User: The target is a bacterial histidine kinase, possibly just one domain of it: MRRALSVLMMTVGYRSIAFPRPEEFLEKYDPGQPGCLVLDVRMPEMSGLEVQQHLNRMGAMIPIILVTGHGDIPMAVQAMKDGAFDFLQKPFRDQDLLDRINGALKLDAKNRASVEKHAELKQRAESLTPREREVMSRVVDGQANKVIAIDLGLSERTVEIHRANVMDKMGARSIAHLVRMHLTLHGE

The starting minibinder is: MSEEFGPFRPKDPNGKYWVYIISDDPELENAEYVAYDPEEDKIYVYFRDPETGEITRKPLSELLQ

Backbone model:
């Protein structure tokens, strides 16, 4: 009946996995898994800069905390320019690393929420029929139903039906809300 | 839900959030957990003995020296 209960009682923390080389991390990393990366800048096979660049090419946004030796500050500065979250010079206190880990996880959560919001709106827009897309673009431009009907060769009743379907499929509560969704989708 | 995190807020008993470590230190090879111990005010890496299943730990800052 002996169990590792002491681990459960002592720890409020994060699961971890360590890799001896960057290549093993990159092979096994699942971008869907929330987290952060603590990286020793001076690795024999691949520099921390190369890891950051590879993650960028994958579209991965995992925050990277670089742990640097005394003479590695120029390399850490370059990595920060390439998008690393932060760096920490050896030797360091545990509280300093903890603060950076928590900040990185907060950033990761924020980034994932933004990506999920954009993906959800994109999926809703893809559910529109070609006619509904044409109606939506004109509604966002502020055209009245009568104008839309003439432009598309439809009755006003048919335009009203398409407009209602657009609002429902997009989950828009108002025209102003629909405009904001449109701007989010197009990066504006 | 806003997934906001303070220094101690991401208490993750279900393993939702991972700390990945890249280091050539062989002592990190079998790391399973990184956790903050508030009584000691330290971050520990926890290891499982593959033969006995026993859990040991070492401060992360000492392993990244």

Reply: Every structure and effect described here is a model's prediction, with no binding measurements behind it.

User: As a first step, would E32→K + R57→K + Q65→N hurt how this binder sticks to the target?

Reply: Yes, it's predicted to hurt. In the starting design, binder E32 forms a backbone hydrogen bond with target S16, Q65 grazes target K90 and P91, and R57 has no steady contact. The variant cannot be placed confidently, so the cause is unclear. The starting design remains the incumbent, the best so far.

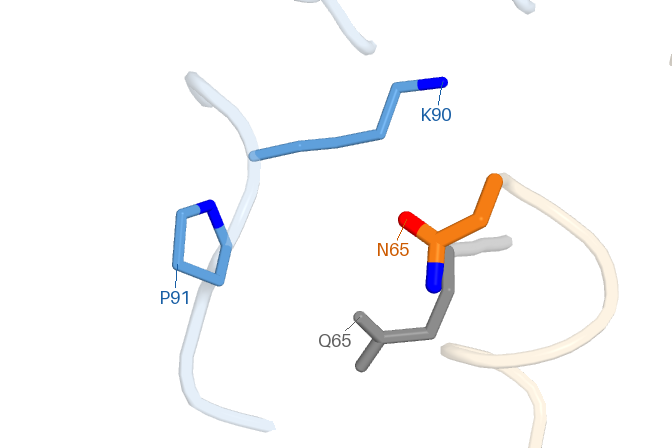
Q65→N near target K90 and P91, with old side chains gray, new ones orange and target residues blue. These views use one predicted model apiece and draw its polar contacts as dashes; some don't hold up in repeat predictions, and the text doesn't count them.

User: Does F5→M + K42→N + L64→V outperform the incumbent?

Reply: No, it is predicted to underperform badly, with no reliable pose. Binder F5 has no steady contact, but K42 rests against target D94, and L64 against target V67 and F92. Shortening those two side chains may remove support.

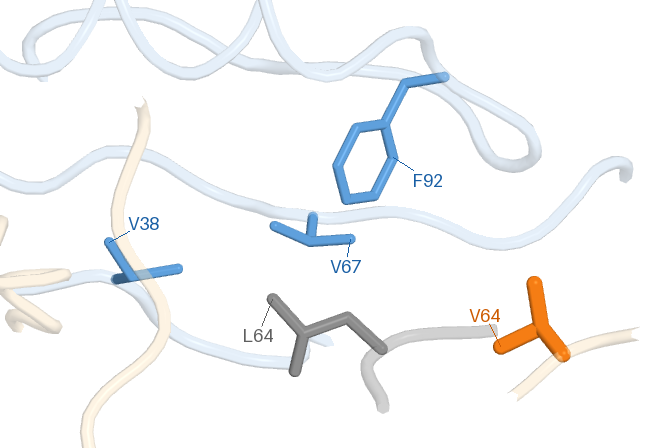
L64→V laid onto the earlier pose, beside target V38, V67 and F92.

User: What would you anticipate from P10→E + Y17→E?

Reply: A predicted improvement, making this the incumbent. At binder loop position 17, glutamate keeps tyrosine's packing on target Y14 and P34 and adds L105, though a backbone bond to target R15 goes. Position 10 loses a glancing touch on target Y14. Binder D24 no longer sits close to the like-charged target D40, which may help, but neither replacement can be credited alone.

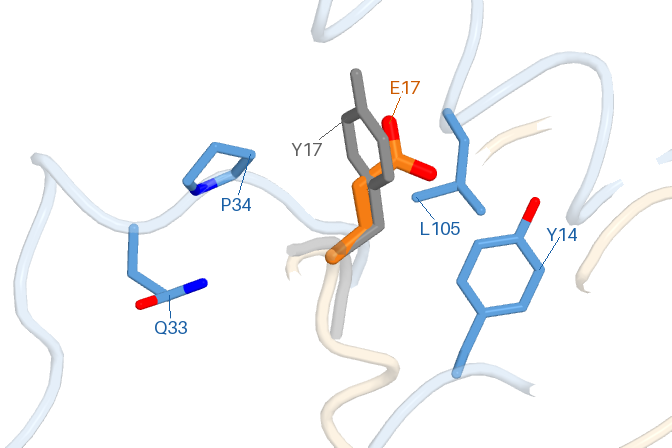
Y17→E among target Y14, Q33, P34 and L105.

User: Is G15→E + L64→W a tighter or a looser binder?

Reply: Looser, by prediction. Binder E15 gains a salt bridge with target R15 where glycine had no steady contact. W64 keeps leucine's contact with target F92 and adds V38 and V67, but loses D40 and the backbone bond to K90. That loss, or giving up glycine's flexibility, may outweigh the gains.

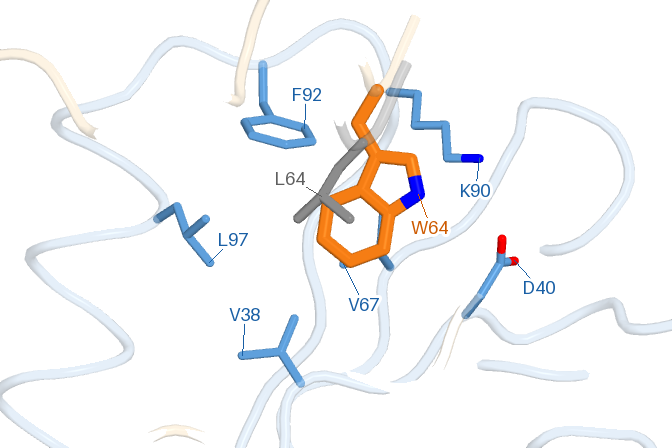
L64→W among target V38, D40, V67, K90, F92 and L97.

User: Can you tell me whether I22→R + E32→T + P38→V damages the interface?

Reply: Yes, binding likely suffers severely, and no dependable pose emerges. Binder I22, on the first strand, nestles against target P22, F25, L37, L39 and M43. Putting charged arginine in that greasy patch is a plausible cause, although binder E32 also bonds to target S16. Binder P38 has no steady contact.

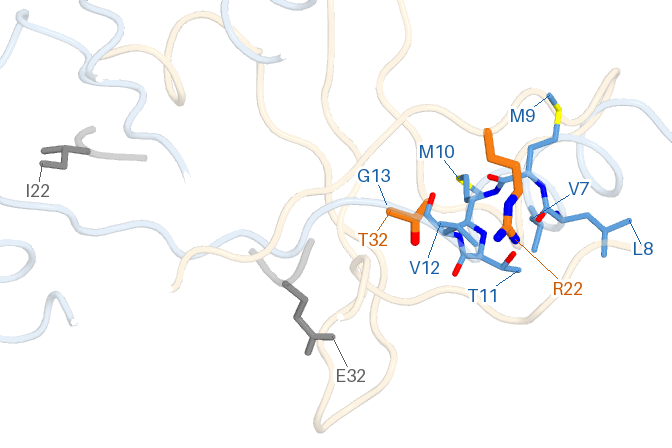
I22→R + E32→T laid onto the earlier pose, with target V7 through G13.

User: Would R9→L + N14→W + D37→Q hurt binding?

Reply: Yes, it's expected to. These binder positions start with little or no contact. W14 now lies against target G13 and Q37 brushes target L8, while position 9 stops grazing target M9. Elsewhere, hydrogen bonds from binder S23 to target D40 and binder E32 to target S16 vanish, perhaps costing more than the new packing returns.

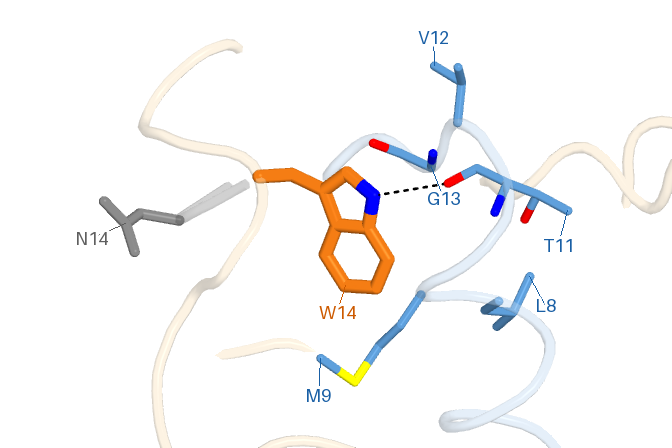
N14→W near target L8, M9, T11, V12 and G13.

User: Does W18→D + D24→S + Y33→F beat the incumbent?

Reply: No, it underperforms in the model. Binder D18 forms a salt bridge with target R15 but loses tryptophan's packing on S16. S24 trades a salt bridge with target R42 for contact with P44, and F33 gives up tyrosine's hold on target R15 and S16. The pose shifts, and binder E32 and V34 lose their backbone bonds to the target, suggesting that the second strand comes loose.

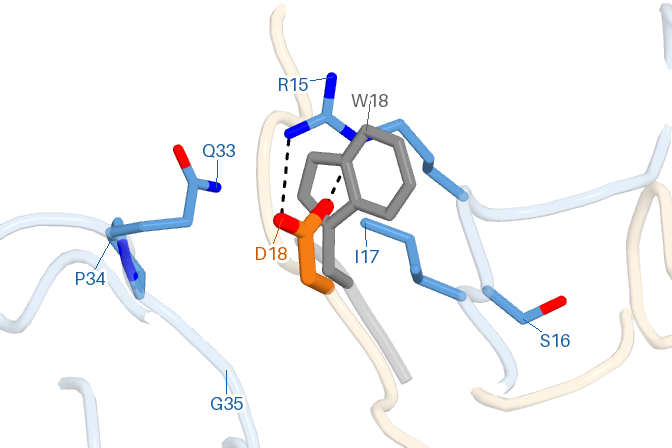
W18→D beside target R15, S16, I17, Q33, P34 and G35.

User: What do you expect from P7→A + D25→N + K42→E?

Reply: Essentially no predicted change, so the incumbent stays. Binder position 7 has no steady contact either way, and position 25 loses only a faint touch on target R42. E42 still leans on target D94 despite their matching charges, so lysine's positive charge seems dispensable there.

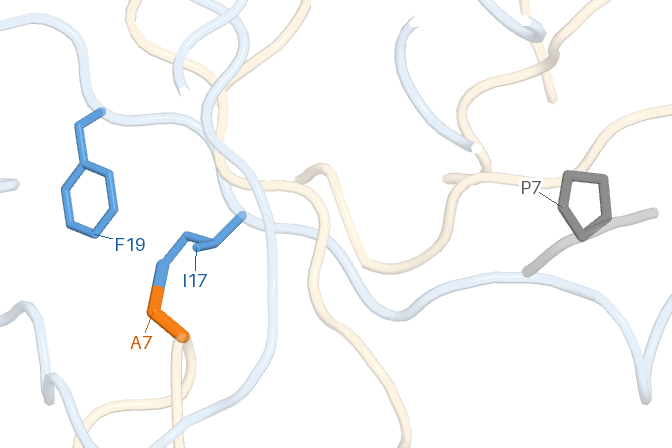
P7→A with target I17 and F19, the old binder laid onto the new pose.

User: Is I22→V + N30→G + V34→I tighter or looser?

Reply: Tighter, as modelled, and it becomes the incumbent. Binder V22 keeps the backbone bonds to target V38 and D40 and most of the hydrophobic patch, exchanging M43 for R21. I34 packs against target Y14 instead of S16, while position 30 stays out of steady contact. Binder V19 also gains packing on target C36 and I101. Valine and isoleucine both suit strands, and the pair may simply fit better this way round.

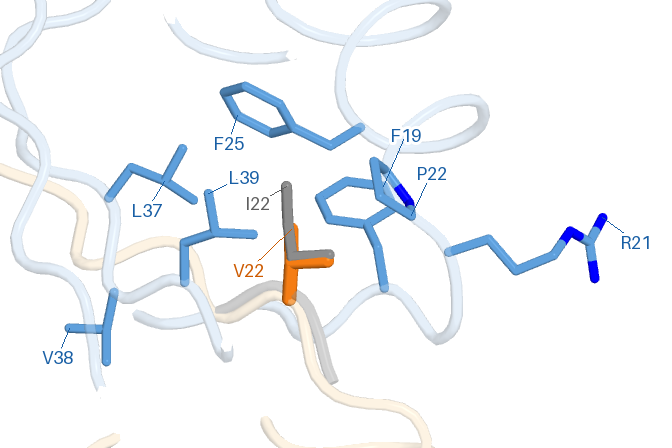
I22→V among target F19, R21, P22, F25, L37, V38 and L39.

User: Does A31→P + P38→L + S61→P damage the interface?

Reply: Yes, binding likely suffers greatly, and the model finds no convincing placement. Binder A31 skims target S16 through A18, P38 has no steady contact, and S61 touches target F92 and hydrogen-bonds to D94. Proline cannot donate that bond, and the new prolines could distort their loops.

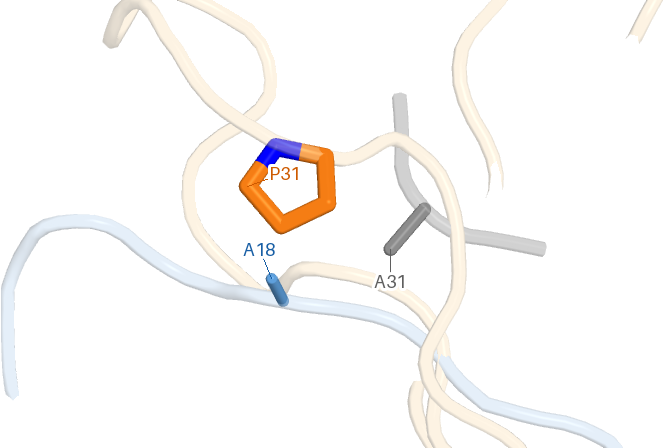
A31→P laid onto the earlier pose, near target A18.

User: Would Y20→F + L64→Y hurt?

Reply: Yes, it's predicted to hurt a lot. Binder F20 retains tyrosine's backbone bonds and its packing on target I17, F25, Y29, L37 and I62, and adds Q33. Y64 extends leucine's contact with target F92 to V67 and K90. Binder V19 loses a bond to target S16, but the contacts hardly explain so large a drop.

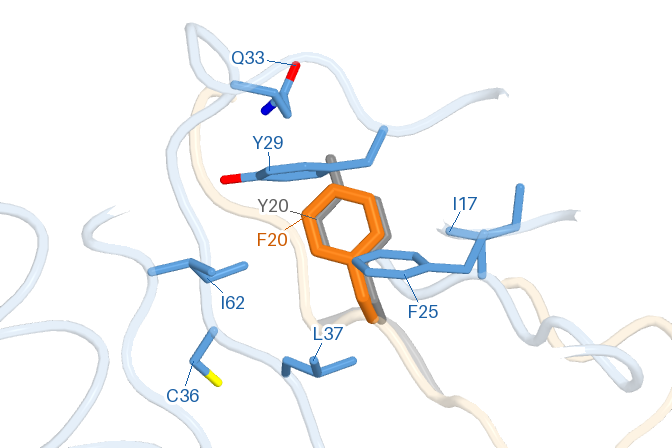
Y20→F among target I17, F25, Y29, Q33, C36, L37 and I62.

User: Does K16→E + E17→Y + W18→P outperform the incumbent?

Reply: No, it is predicted to fall far short. Binder position 16 loses its bond to target Q33, and position 17 moves from target L105 to P34 and A109. P18 loses packing on target R15, S16 and Q33, plus the backbone bond to P34. Proline has no amide hydrogen, so it probably disrupts strand pairing.

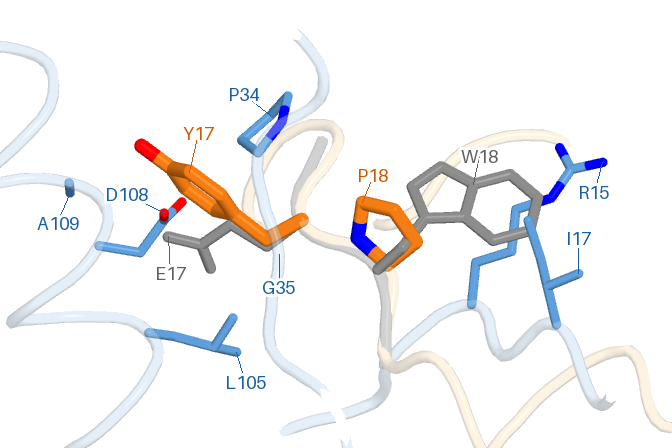
W18→P + E17→Y near target R15, I17, P34, L105, D108 and A109.

User: What would you anticipate from E10→R + Y33→N?

Reply: A predicted decline. Binder Y33 covers target G13, Y14 and R15, whereas the smaller asparagine reaches only Y14. R10 merely brushes target V12 and G13, where glutamate had no steady contact. Reduced coverage on the second strand may be the cost.

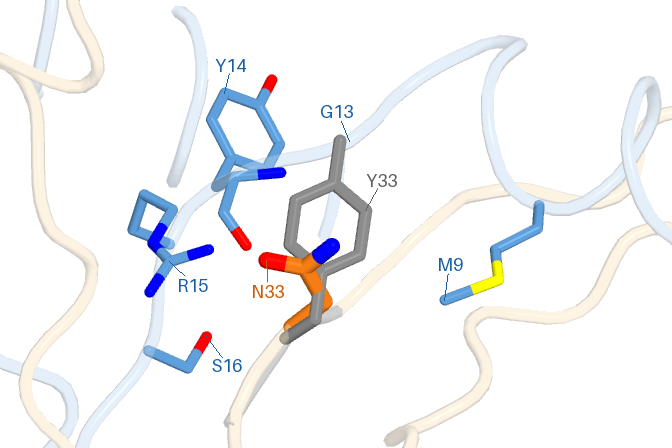
Y33→N beside target M9, G13, Y14, R15 and S16.

User: Is W18→P + V22→A tighter or looser?

Reply: Much looser, in the prediction. Binder P18 again loses the backbone bond to target P34 and most of tryptophan's packing. A22 keeps its backbone bonds but loses all of valine's packing, including on target F25, L37 and L39. Alanine is probably too short to fill that patch.

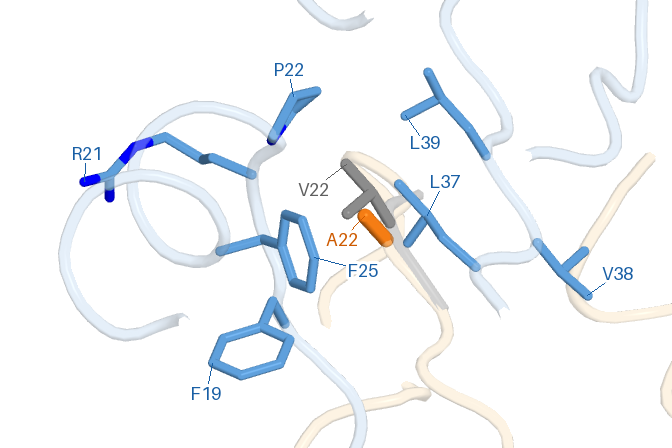
V22→A among target F19, R21, P22, F25, L37, V38 and L39.

User: Can you tell me whether W18→R + I55→L damages the interface?

Reply: No, it likely benefits binding, and it becomes the incumbent. Binder R18 keeps the backbone bonds to target P34 and C36 and packs on R15, I17 and Q33, despite sharing R15's charge. Position 55 has no steady contact before or after. Binder E10 now forms a salt bridge with target R15, and binder R9 gains backbone bonds to target T11 and G13. These gains may outweigh binder Y33's lost packing on target G13 and Y14.

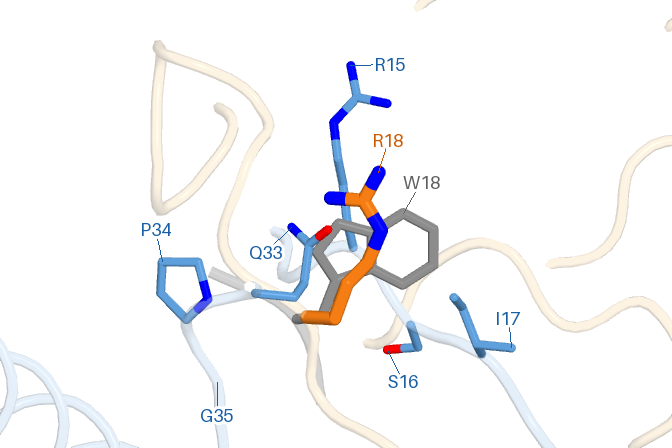
W18→R beside target R15, S16, I17, Q33, P34 and G35.

User: Which design is best overall?

Reply: The one carrying P10→E + Y17→E + W18→R + I22→V + N30→G + V34→I + I55→L, predicted to bind far better than the start, with a confidently modelled interface: MSEEFGPFREKDPNGKERVYIVSDDPELEGAEYIAYDPEEDKIYVYFRDPETGELTRKPLSELLQ

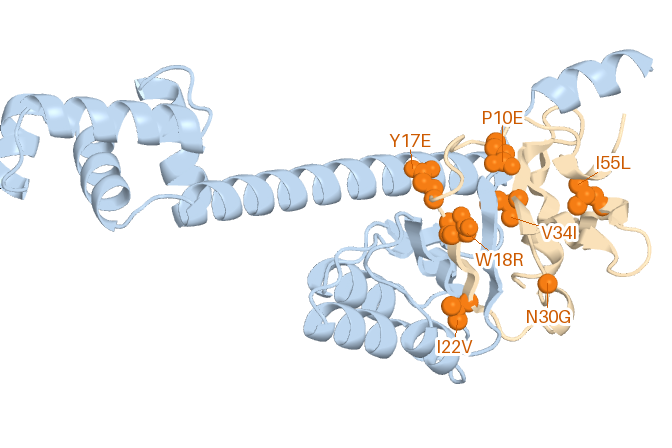
The final complex, with the target pale blue, the binder pale orange and the changed side chains as orange spheres.

User: What does this target want from a binder?

Reply: The predictions favor a binder strand, positions 18 to 23, whose backbone pairs with target R15 to F19 on one side and P34 to D40 on the other. Binder E32 and I34, and the loop around R9, add further backbone bonds.

Favored side chains are a long one at binder position 18, tyrosine at 20, and valine or isoleucine at 22, against target F25, L37 and L39. Binder V19, near target I101, and I43, against target L97 and L98, supply hydrophobic packing, though neither is varied here. Glutamate at 10 complements target R15, and the best design keeps Y33 and L64.

Because replacements come in groups, the warnings are inferences. The predictions disfavor proline or aspartate at 18, arginine or alanine at 22, and bulky aromatics at 64. They also discourage giving up backbone bonds in exchange for a new salt bridge or extra packing.